How does a protein grip a surface that offers backbone hydrogen-bonding groups along a strand and, right beside them, a helix that mixes greasy side chains with polar ones? That is the problem posed by this site on a KTSC domain-containing protein from Alphaproteobacteria, and our binder is a nanobody. Every structure and effect that follows is a model's prediction, untested by experiment.

Here is the target: MPPVSSTAIGYVAFNNKLQTLTITFRKRGRYTYYGISQEVFAAFLAASSKGRFFNFSIKDSYEYTRA

And here is the starting nanobody: QVQLVESGGGLVQAGGSLRLSCAASGLTLDNYMMAWFRRAPGKEREFVAAIFWSTGSMYYADSVKGRFTISRDHAKNTVSLQMNSLRPEDTAVYYCAAIDLSHVRIDDGRLENAYWGQGTRVTVSA

In silico complex, binder last:
Amino acid sequence: MPPVSSTAIGYVAFNNKLQTLTITFRKRGRYTYYGISQEVFAAFLAASSKGRFFNFSIKDSYEYTRA
Amino acid sequence: QVQLVESGGGLVQAGGSLRLSCAASGLTLDNYMMAWFRRAPGKEREFVAAIFWSTGSMYYADSVKGRFTISRDHAKNTVSLQMNSLRPEDTAVYYCAAIDLSHVRIDDGRLENAYWGQGTRVTVSA
């Protein structure tokens, strides 16, 4: 998946029990990432750039499905 | 009814300290992340610190690491933010948030289903 900017992220849902992070990109659709710990999600929330954090820490590091 | 009430804000000189508190009522916090956000004039809310209620795991924005400490008190259903070595750039309205970890939703950068307090103002003079 190519790198994204923070403005490409339109909607984010996180479920701690399922350890899923669902991201709907404005131009690229919805992706669900698996095995996302609450600690990784907290780091994402704390990041000054959500797109940068996603690109460096999530995009290529976790299994995902595309809706 | 869920209510978050912040307290402890005020005016302080640079280098000083303040302790903010947020008391939660009407809510069982077991699967919540409690967080502090702040908003400076003309800016969007920004993350400051968070604590996972059940585990006590803590997270800080880089701008406050080493100066701010978040803590929780299970008996009082309260989260606190100890703010040391305050700088003028820490001037903001500080908001407490309760975030249900099973249903976190962020729409265009905004937390949609968090509970929010009304905020407490912190002013740091030079």
């Amino acid at each position: 998946m190519p790198p994204v900017s923070s403005t490409a992220i339109g909607y984010v849902a996180f479920n701690n029990k399922l350890q899923t992070l669902t991201i709907t990109f404005r131009k690229r659709g919805r992706y669900t990432y698996y095995g996302i710990s609450q600690e990784v999600f907290a780091a994402f929330l704390a990041a000054s750039s959500k797109g940068r954090f996603f690109n460096f820490s999530i995009k290529d590091s976790y299994e995902y499905t595309r809706a | 009814q869920v209510q978050l009430v912040e307290s402890g804000g005020g005016l302080v000189q640079a280098g000083g300290s303040l302790r903010l508190s947020c008391a939660a009522s009407g809510l069982t916090l077991d699967n919540y992340m409690m967080a502090w956000f702040r908003r400076a004039p003309g800016k969007e809310r920004e993350f400051v610190a968070a604590i996972f209620w059940s585990t006590g795991s803590m997270y800080y924005a880089d701008s406050v690491k080493g100066r701010f400490t978040i803590s929780r008190d299970h008996a009082k259903n309260t989260v606190s933010l100890q703010m040391n070595s305050l700088r003028p750039e820490d001037t903001a309205v500080y908001y407490c948030a309760a975030i249900d970890l099973s249903h976190v939703r962020i729409d265009d950068g905004r937390l949609e289903n968090a509970y929010w307090g009304q905020g407490t103002r912190v002013t740091v003079s030079a």

Numbering runs sequentially along each chain, with no antibody scheme. The binder's CDR3 lies along the target strand, where L101, V104, I106 and D108 pair backbone to backbone with target N16, F14, V12 and G10, respectively. Binder M33 in CDR1, F47 in the framework, and F52 and Y59 in CDR2 cover the target helix from Q38 to A46. This is our first working design, and each variant is compared with the working design of the moment.

We begin in CDR3 with R105Y, replacing an arginine that rests against target Y11. The variant is predicted to bind about as well, so arginine stays. Tyrosine keeps the Y11 contact and adds target A13, but that extra coverage apparently counts for little.

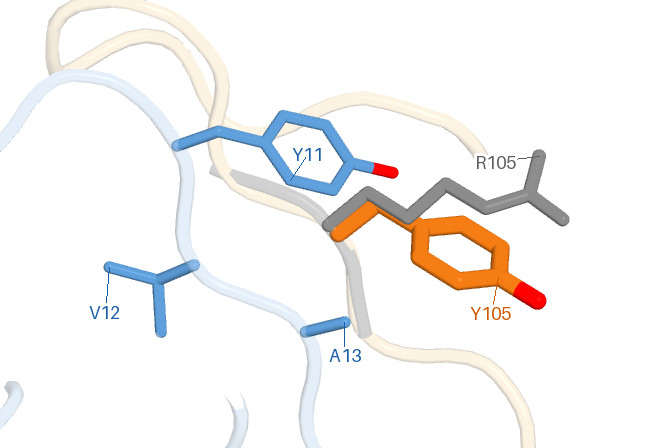
R105Y beside target Y11, V12 and A13, with the old side chain in gray, the new one in orange and target residues in blue. The close-ups each come from a single predicted structure, whose polar contacts are dashed; the text goes by what most predictions agree on, which may be fewer bonds.

Next door is I106W. The isoleucine meets target V12 through both its backbone and its side chain. This swap is computed to be unfavorable, and we leave it behind. The variant cannot be placed reliably on the target, so we can only suspect that an indole is awkward to accommodate beside the paired strands.

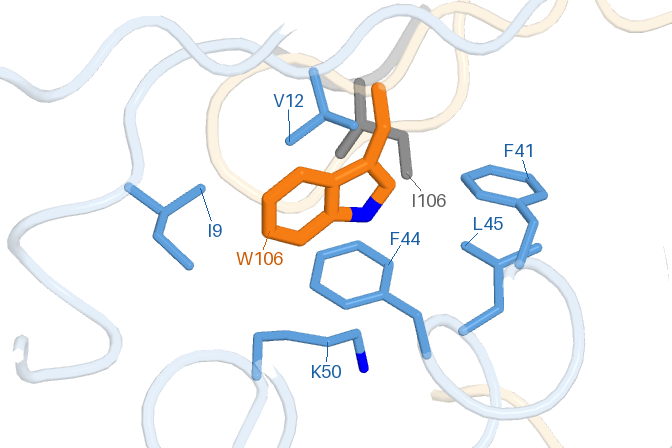
I106W among target I9, V12, F41, F44, L45 and K50.

I106V shortens that same V12-facing side chain by one carbon. The variant is predicted to bind worse, and isoleucine remains. Again the binding geometry is uncertain. A little lost hydrophobic contact may matter in this particular design, though we have no dependable structure to show it.

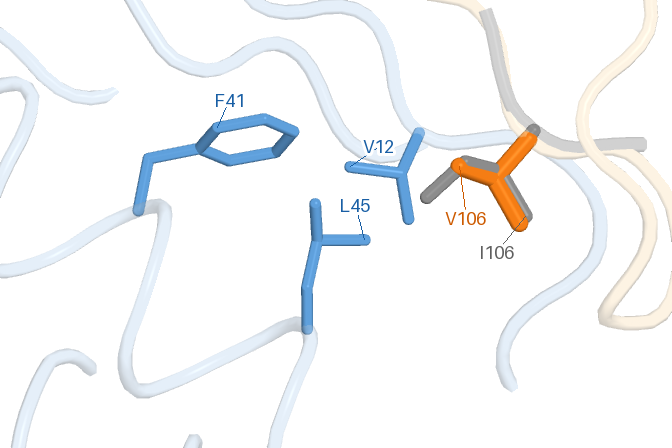
I106V with target V12, F41 and L45.

Over in CDR2, T55S takes a methyl group from a threonine that only grazes target Q38. The computed effect is neutral, and we keep threonine. Serine is just as marginal a neighbor of Q38, which suggests that the methyl does little at the interface.

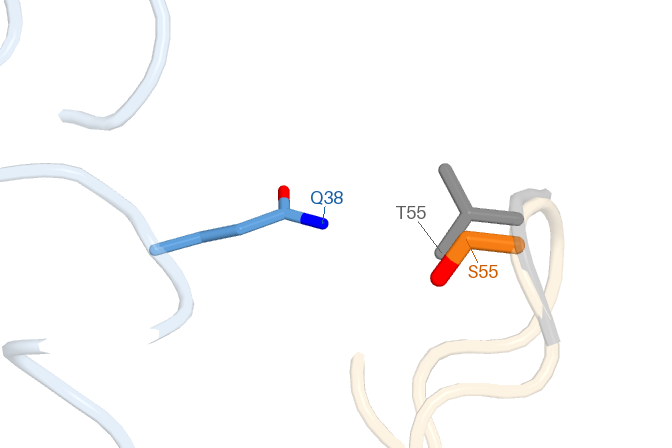
T55S near target Q38.

Further along that loop, S57Y puts a ring in place of a serine that scarcely reaches target E39. Predicted binding is essentially unchanged, so the swap is not kept. The new tyrosine leans on E39, while binder Y59 gives up E39 for target A43 and A46. The gains and losses may simply balance.

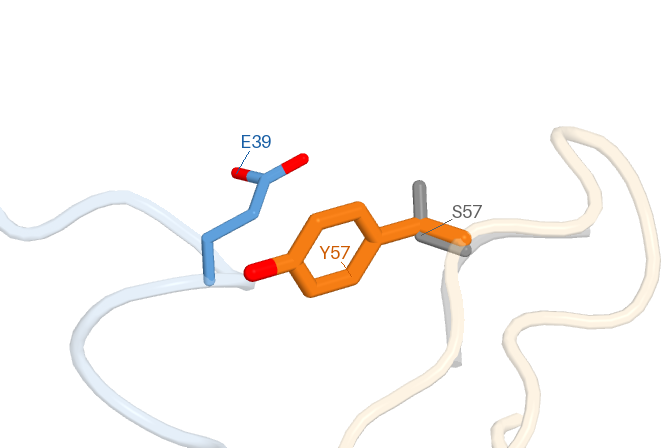
S57Y next to target E39.

Back in CDR3, I106L moves the branch point of the side chain that sits on target V12. This variant is predicted to bind much like the working design, which keeps its isoleucine. Leucine preserves both the backbone hydrogen bond and the packing with V12, so an aliphatic group of equal size seems an adequate substitute.

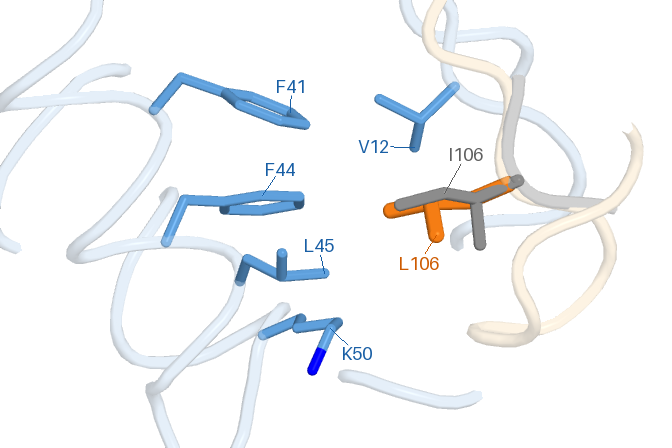
I106L surrounded by target V12, F41, F44, L45 and K50.

What about I106Y, which offers target V12 a phenol where it had isoleucine? The prediction is for worse binding, and the working design stands. No trustworthy arrangement of the complex emerges. A plausible reading is that a long, flat ring with a polar tip fits this spot less well than a compact hydrocarbon.

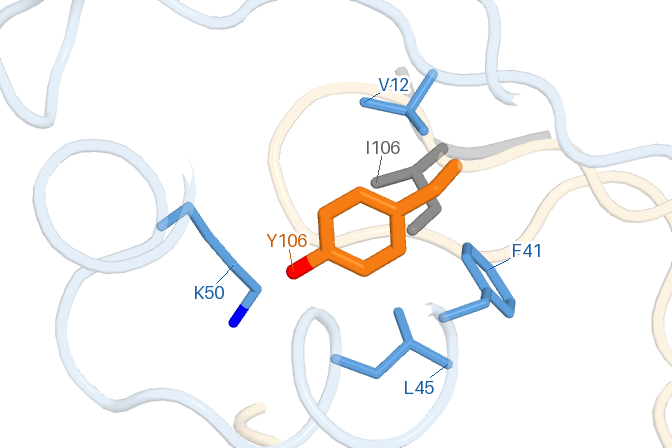
I106Y with target V12, F41, L45 and K50.

Now to CDR1 and M33L, where the methionine lies against L45 of the target helix. The swap is computed to be favorable, and it enters the working design. Leucine itself hardly reaches L45, but binder F52 gains contact with target E39, and binder Y59 with target A43. Perhaps the shorter side chain lets CDR2 settle against the helix. Notice that a residue can lose contact of its own while the interface as a whole benefits.

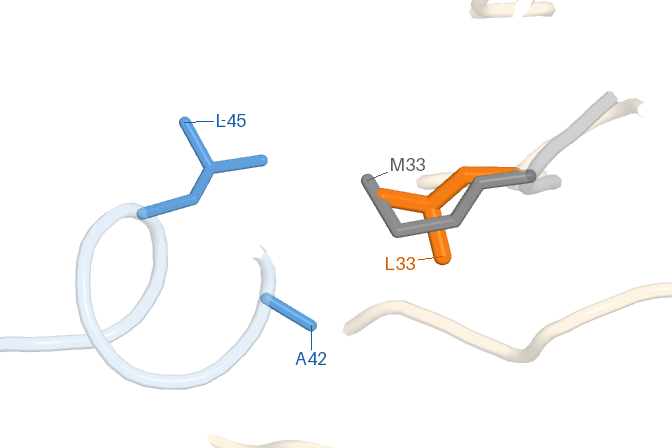
M33L facing target A42 and L45.

I99H changes a CDR3 isoleucine that just brushes the same target L45. This variant is predicted to bind far worse and is dropped. With no reliable placement, contacts cannot explain the result. The isoleucine may support the shape of CDR3, or occupy a sheltered space where histidine's polar nitrogens would lack partners.

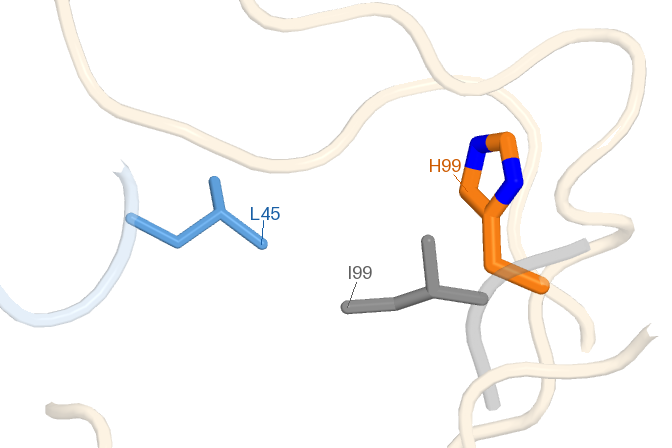
I99H near target L45.

With S102L we reach a CDR3 serine in loose contact with target F14, N15, N16 and K17, where the strand runs into a loop. The swap is computed to make no real difference, and serine stays. Leucine does settle against N16 and K17, but hydrocarbon probably earns little among such polar neighbors.

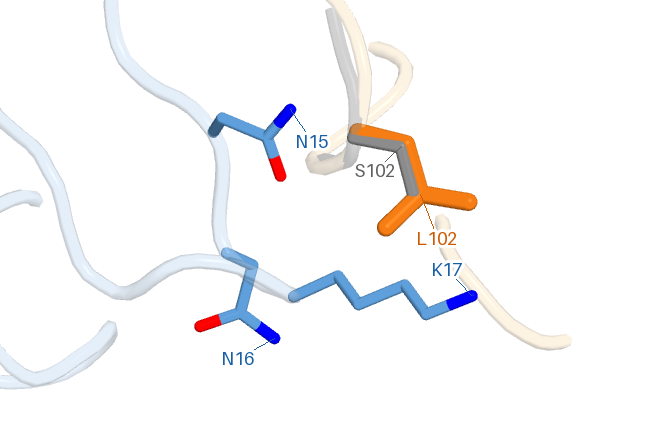
S102L alongside target N15, N16 and K17.

I106W now comes up in the design carrying L33, where isoleucine still bonds to the backbone of target V12 and rests against that residue. Here it is computed to be strongly unfavorable, so isoleucine is retained. The modelled tryptophan keeps both V12 interactions and also reaches target K50. Those contacts do not account for the penalty, although strain from fitting in so large a ring could.

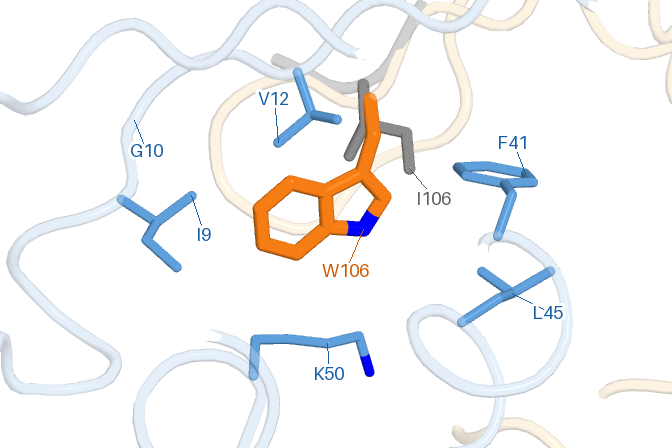
I106W amid target I9, G10, V12, F41, L45 and K50.

S102N puts an amide in place of the serine that skims the target from F14 to K17. The variant is predicted to bind far better and becomes the working design. The backbone of N102 hydrogen-bonds to target N15, and its side chain to the backbone of target K17. Since the similarly sized leucine made no difference, the likely advantage is polar chemistry: an amide with enough reach to meet the loop's main chain.

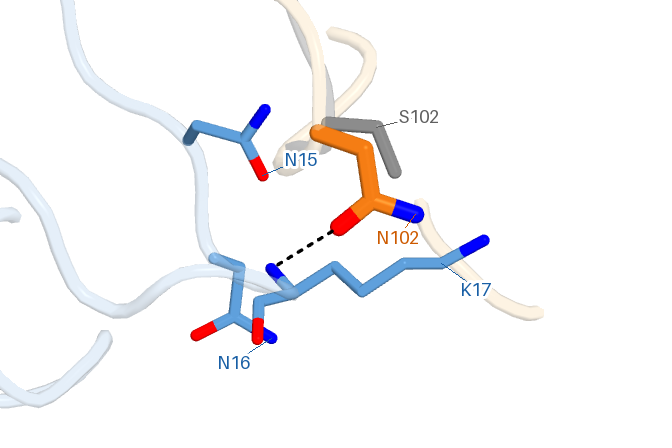
S102N alongside target N15, N16 and K17.

In CDR2, F52I removes a ring that spreads across target Q38, E39 and A42. Binding is predicted to be better, and we carry the swap forward with L33 and N102. Isoleucine holds on to Q38 and E39, while binder L33 takes up A42. Binder L101 gains packing against target F14 and Q38 and loses it against N16, and N102 gives up its bond to target N15. The smaller side chain seems to let the loops reseat around the helix. This also suggests that the N15 bond is dispensable.

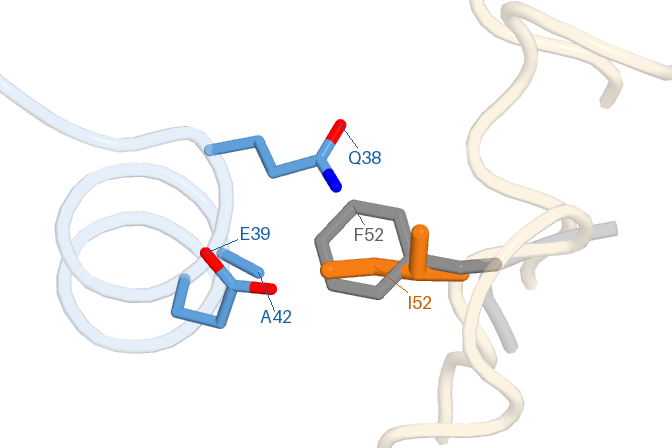
F52I against target Q38, E39 and A42.

D108Q removes the charge from a CDR3 aspartate that forms a salt bridge with target R26 and a backbone bond with target G10. The result is computed to be neutral, leaving aspartate in place. Glutamine maintains the G10 pairing and hydrogen-bonds to R26, so an uncharged polar partner appears to serve that arginine about equally well.

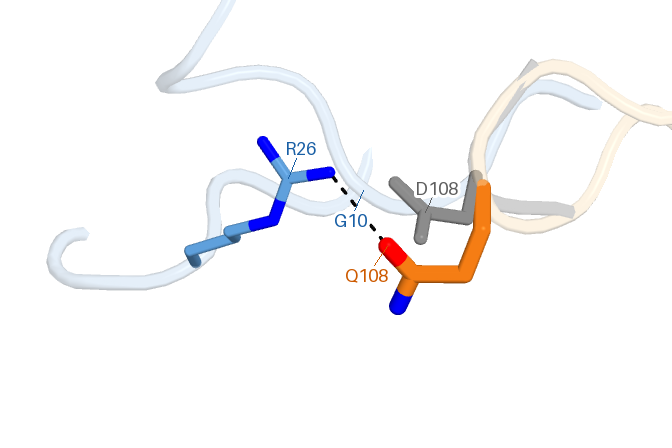
D108Q with target G10 and R26.

R105W brings an indole to the CDR3 position where arginine lies on target Y11. It is predicted to bind neither better nor worse, and is not adopted. Like tyrosine earlier, tryptophan contacts target Y11 and A13. Neighboring side chains in a strand point to opposite faces, which may be why binder position 105 accepts rings that 106 does not.

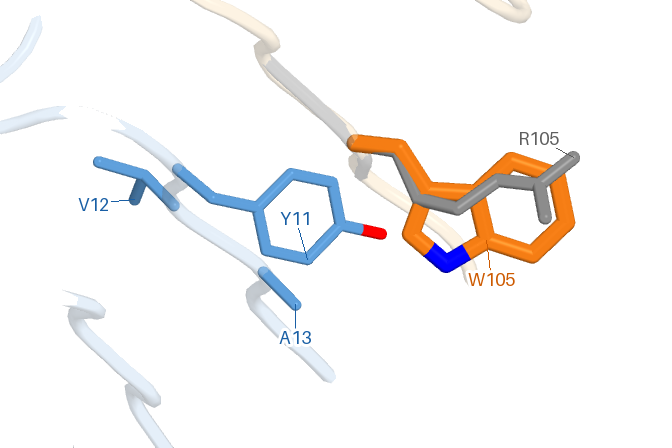
R105W beside target Y11, V12 and A13.

S57T adds a methyl group to the CDR2 serine at the fringe of target E39. Predicted binding holds level, and so we stay with serine. Threonine remains at that fringe. Elsewhere, binder Y59 gains a hydrogen bond to the E39 backbone and binder F47 loses its packing with target L45, changes that may offset each other.

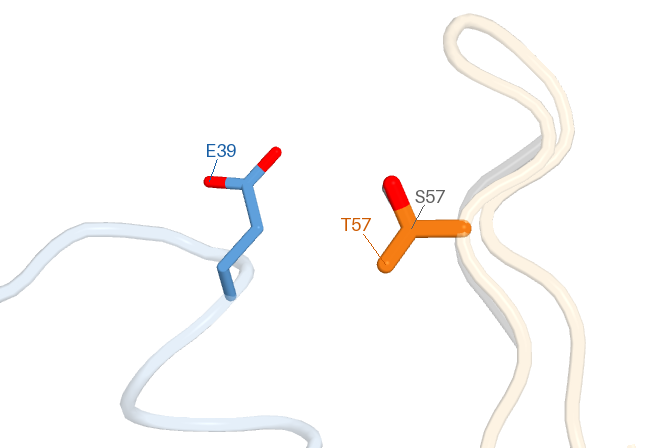
S57T near target E39.

Y59H shrinks the CDR2 ring that covers target A42 and A43. The swap is computed to have little effect, and tyrosine is kept. Histidine covers both alanines and touches target E39 too. Their small methyl groups leave a fairly flat stretch of helix, which either ring can presumably lie across.

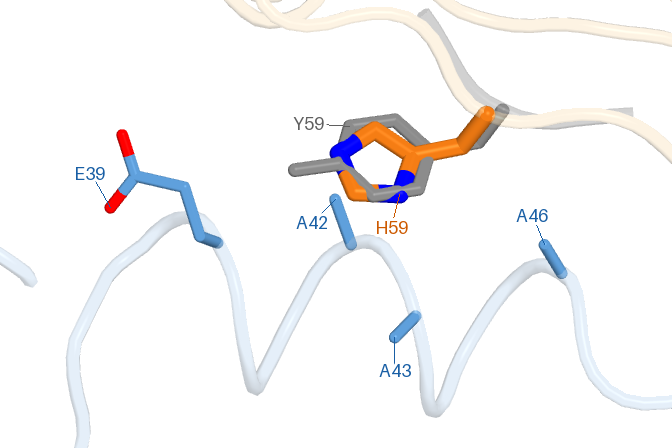
Y59H over target E39, A42, A43 and A46.

S57Y returns, now with L33, I52 and N102 in place and the serine still only glancing off target E39. The variant is predicted to bind about the same, and the working design is unaltered. Tyrosine rests on E39, binder I52 gains target A42, and binder Y59 bonds to the E39 backbone, but binder F47 loses target L45. Once more, contact seems to be redistributed without net benefit.

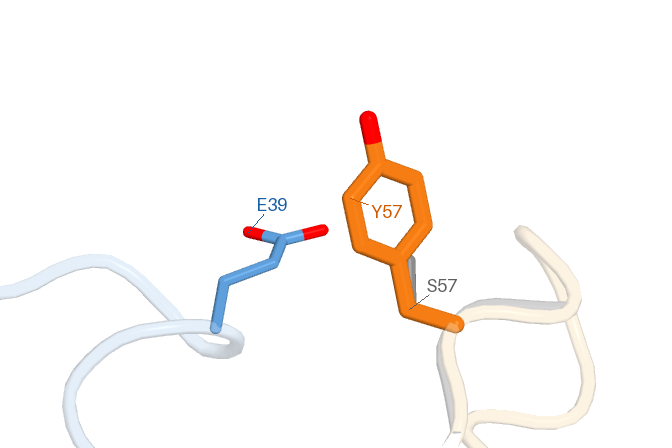
S57Y with target E39.

I106V is also revisited in this background, trimming the isoleucine that pairs with and presses against target V12. This time the swap is computed to be neutral, and isoleucine stays. Valine keeps the backbone bond but loses the packing with V12. Binder N102 regains its bond to target N15, while binder L101 loses contact with target F41. Valine was unfavorable earlier, so the swaps adopted since then may together make a small loss here easier to absorb.

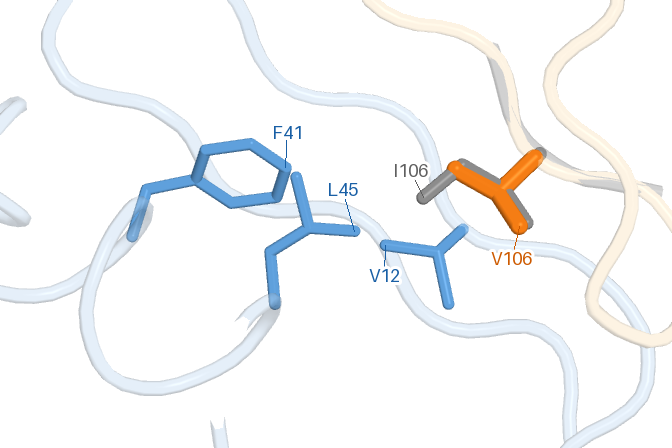
I106V next to target V12, F41 and L45.

The best design overall therefore carries M33L, F52I and S102N. It is predicted to bind far better than the starting nanobody, and its interface is modelled with confidence.

Here is its sequence: QVQLVESGGGLVQAGGSLRLSCAASGLTLDNYLMAWFRRAPGKEREFVAAIIWSTGSMYYADSVKGRFTISRDHAKNTVSLQMNSLRPEDTAVYYCAAIDLNHVRIDDGRLENAYWGQGTRVTVSA

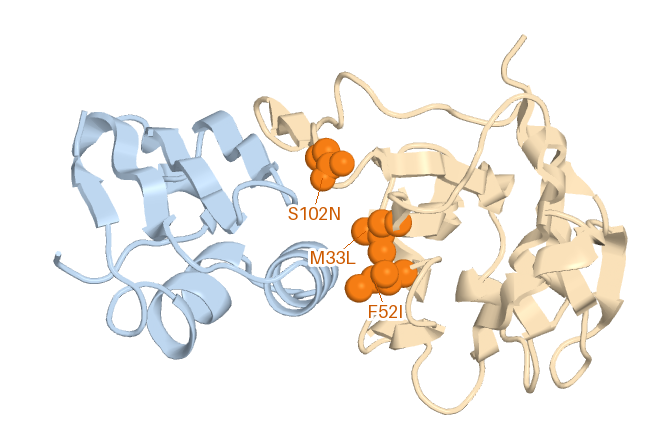
The whole final complex, with the target in pale blue, the binder in pale orange and the side chains that differ from the start as orange spheres.

So what does this target want from a binder? The predictions favor a CDR3 that pairs with the target strand and adjoining loop through the backbones of L101, V104, I106 and D108, with L101 and V104 also setting hydrophobic side chains against target F14 and F41. At binder position 102 they strongly favor asparagine, whose amide reaches the backbone of target K17, while leucine offers nothing over serine. At 106 they favor a medium aliphatic residue, isoleucine or leucine, with valine tolerated only in the later background.

Against the target helix, the predictions favor compact hydrophobic side chains, leucine at binder position 33 and isoleucine at 52. Beside them, F47 covers target L45 and A46, and a ring at binder position 59, either tyrosine or histidine, covers target A42 and A43. Binder positions 55, 57 and 105 are indifferent to the swaps tried, and 108 can meet target R26 with either a carboxylate or an amide.

What the predictions disfavor is a bulky aromatic at binder position 106, and histidine in place of I99, however slight that residue's contact with the target looks. Nor do they reward added contact for its own sake: they favor side chains that appear to let the loops sit comfortably on the helix, and a polar group where the target's backbone offers a partner.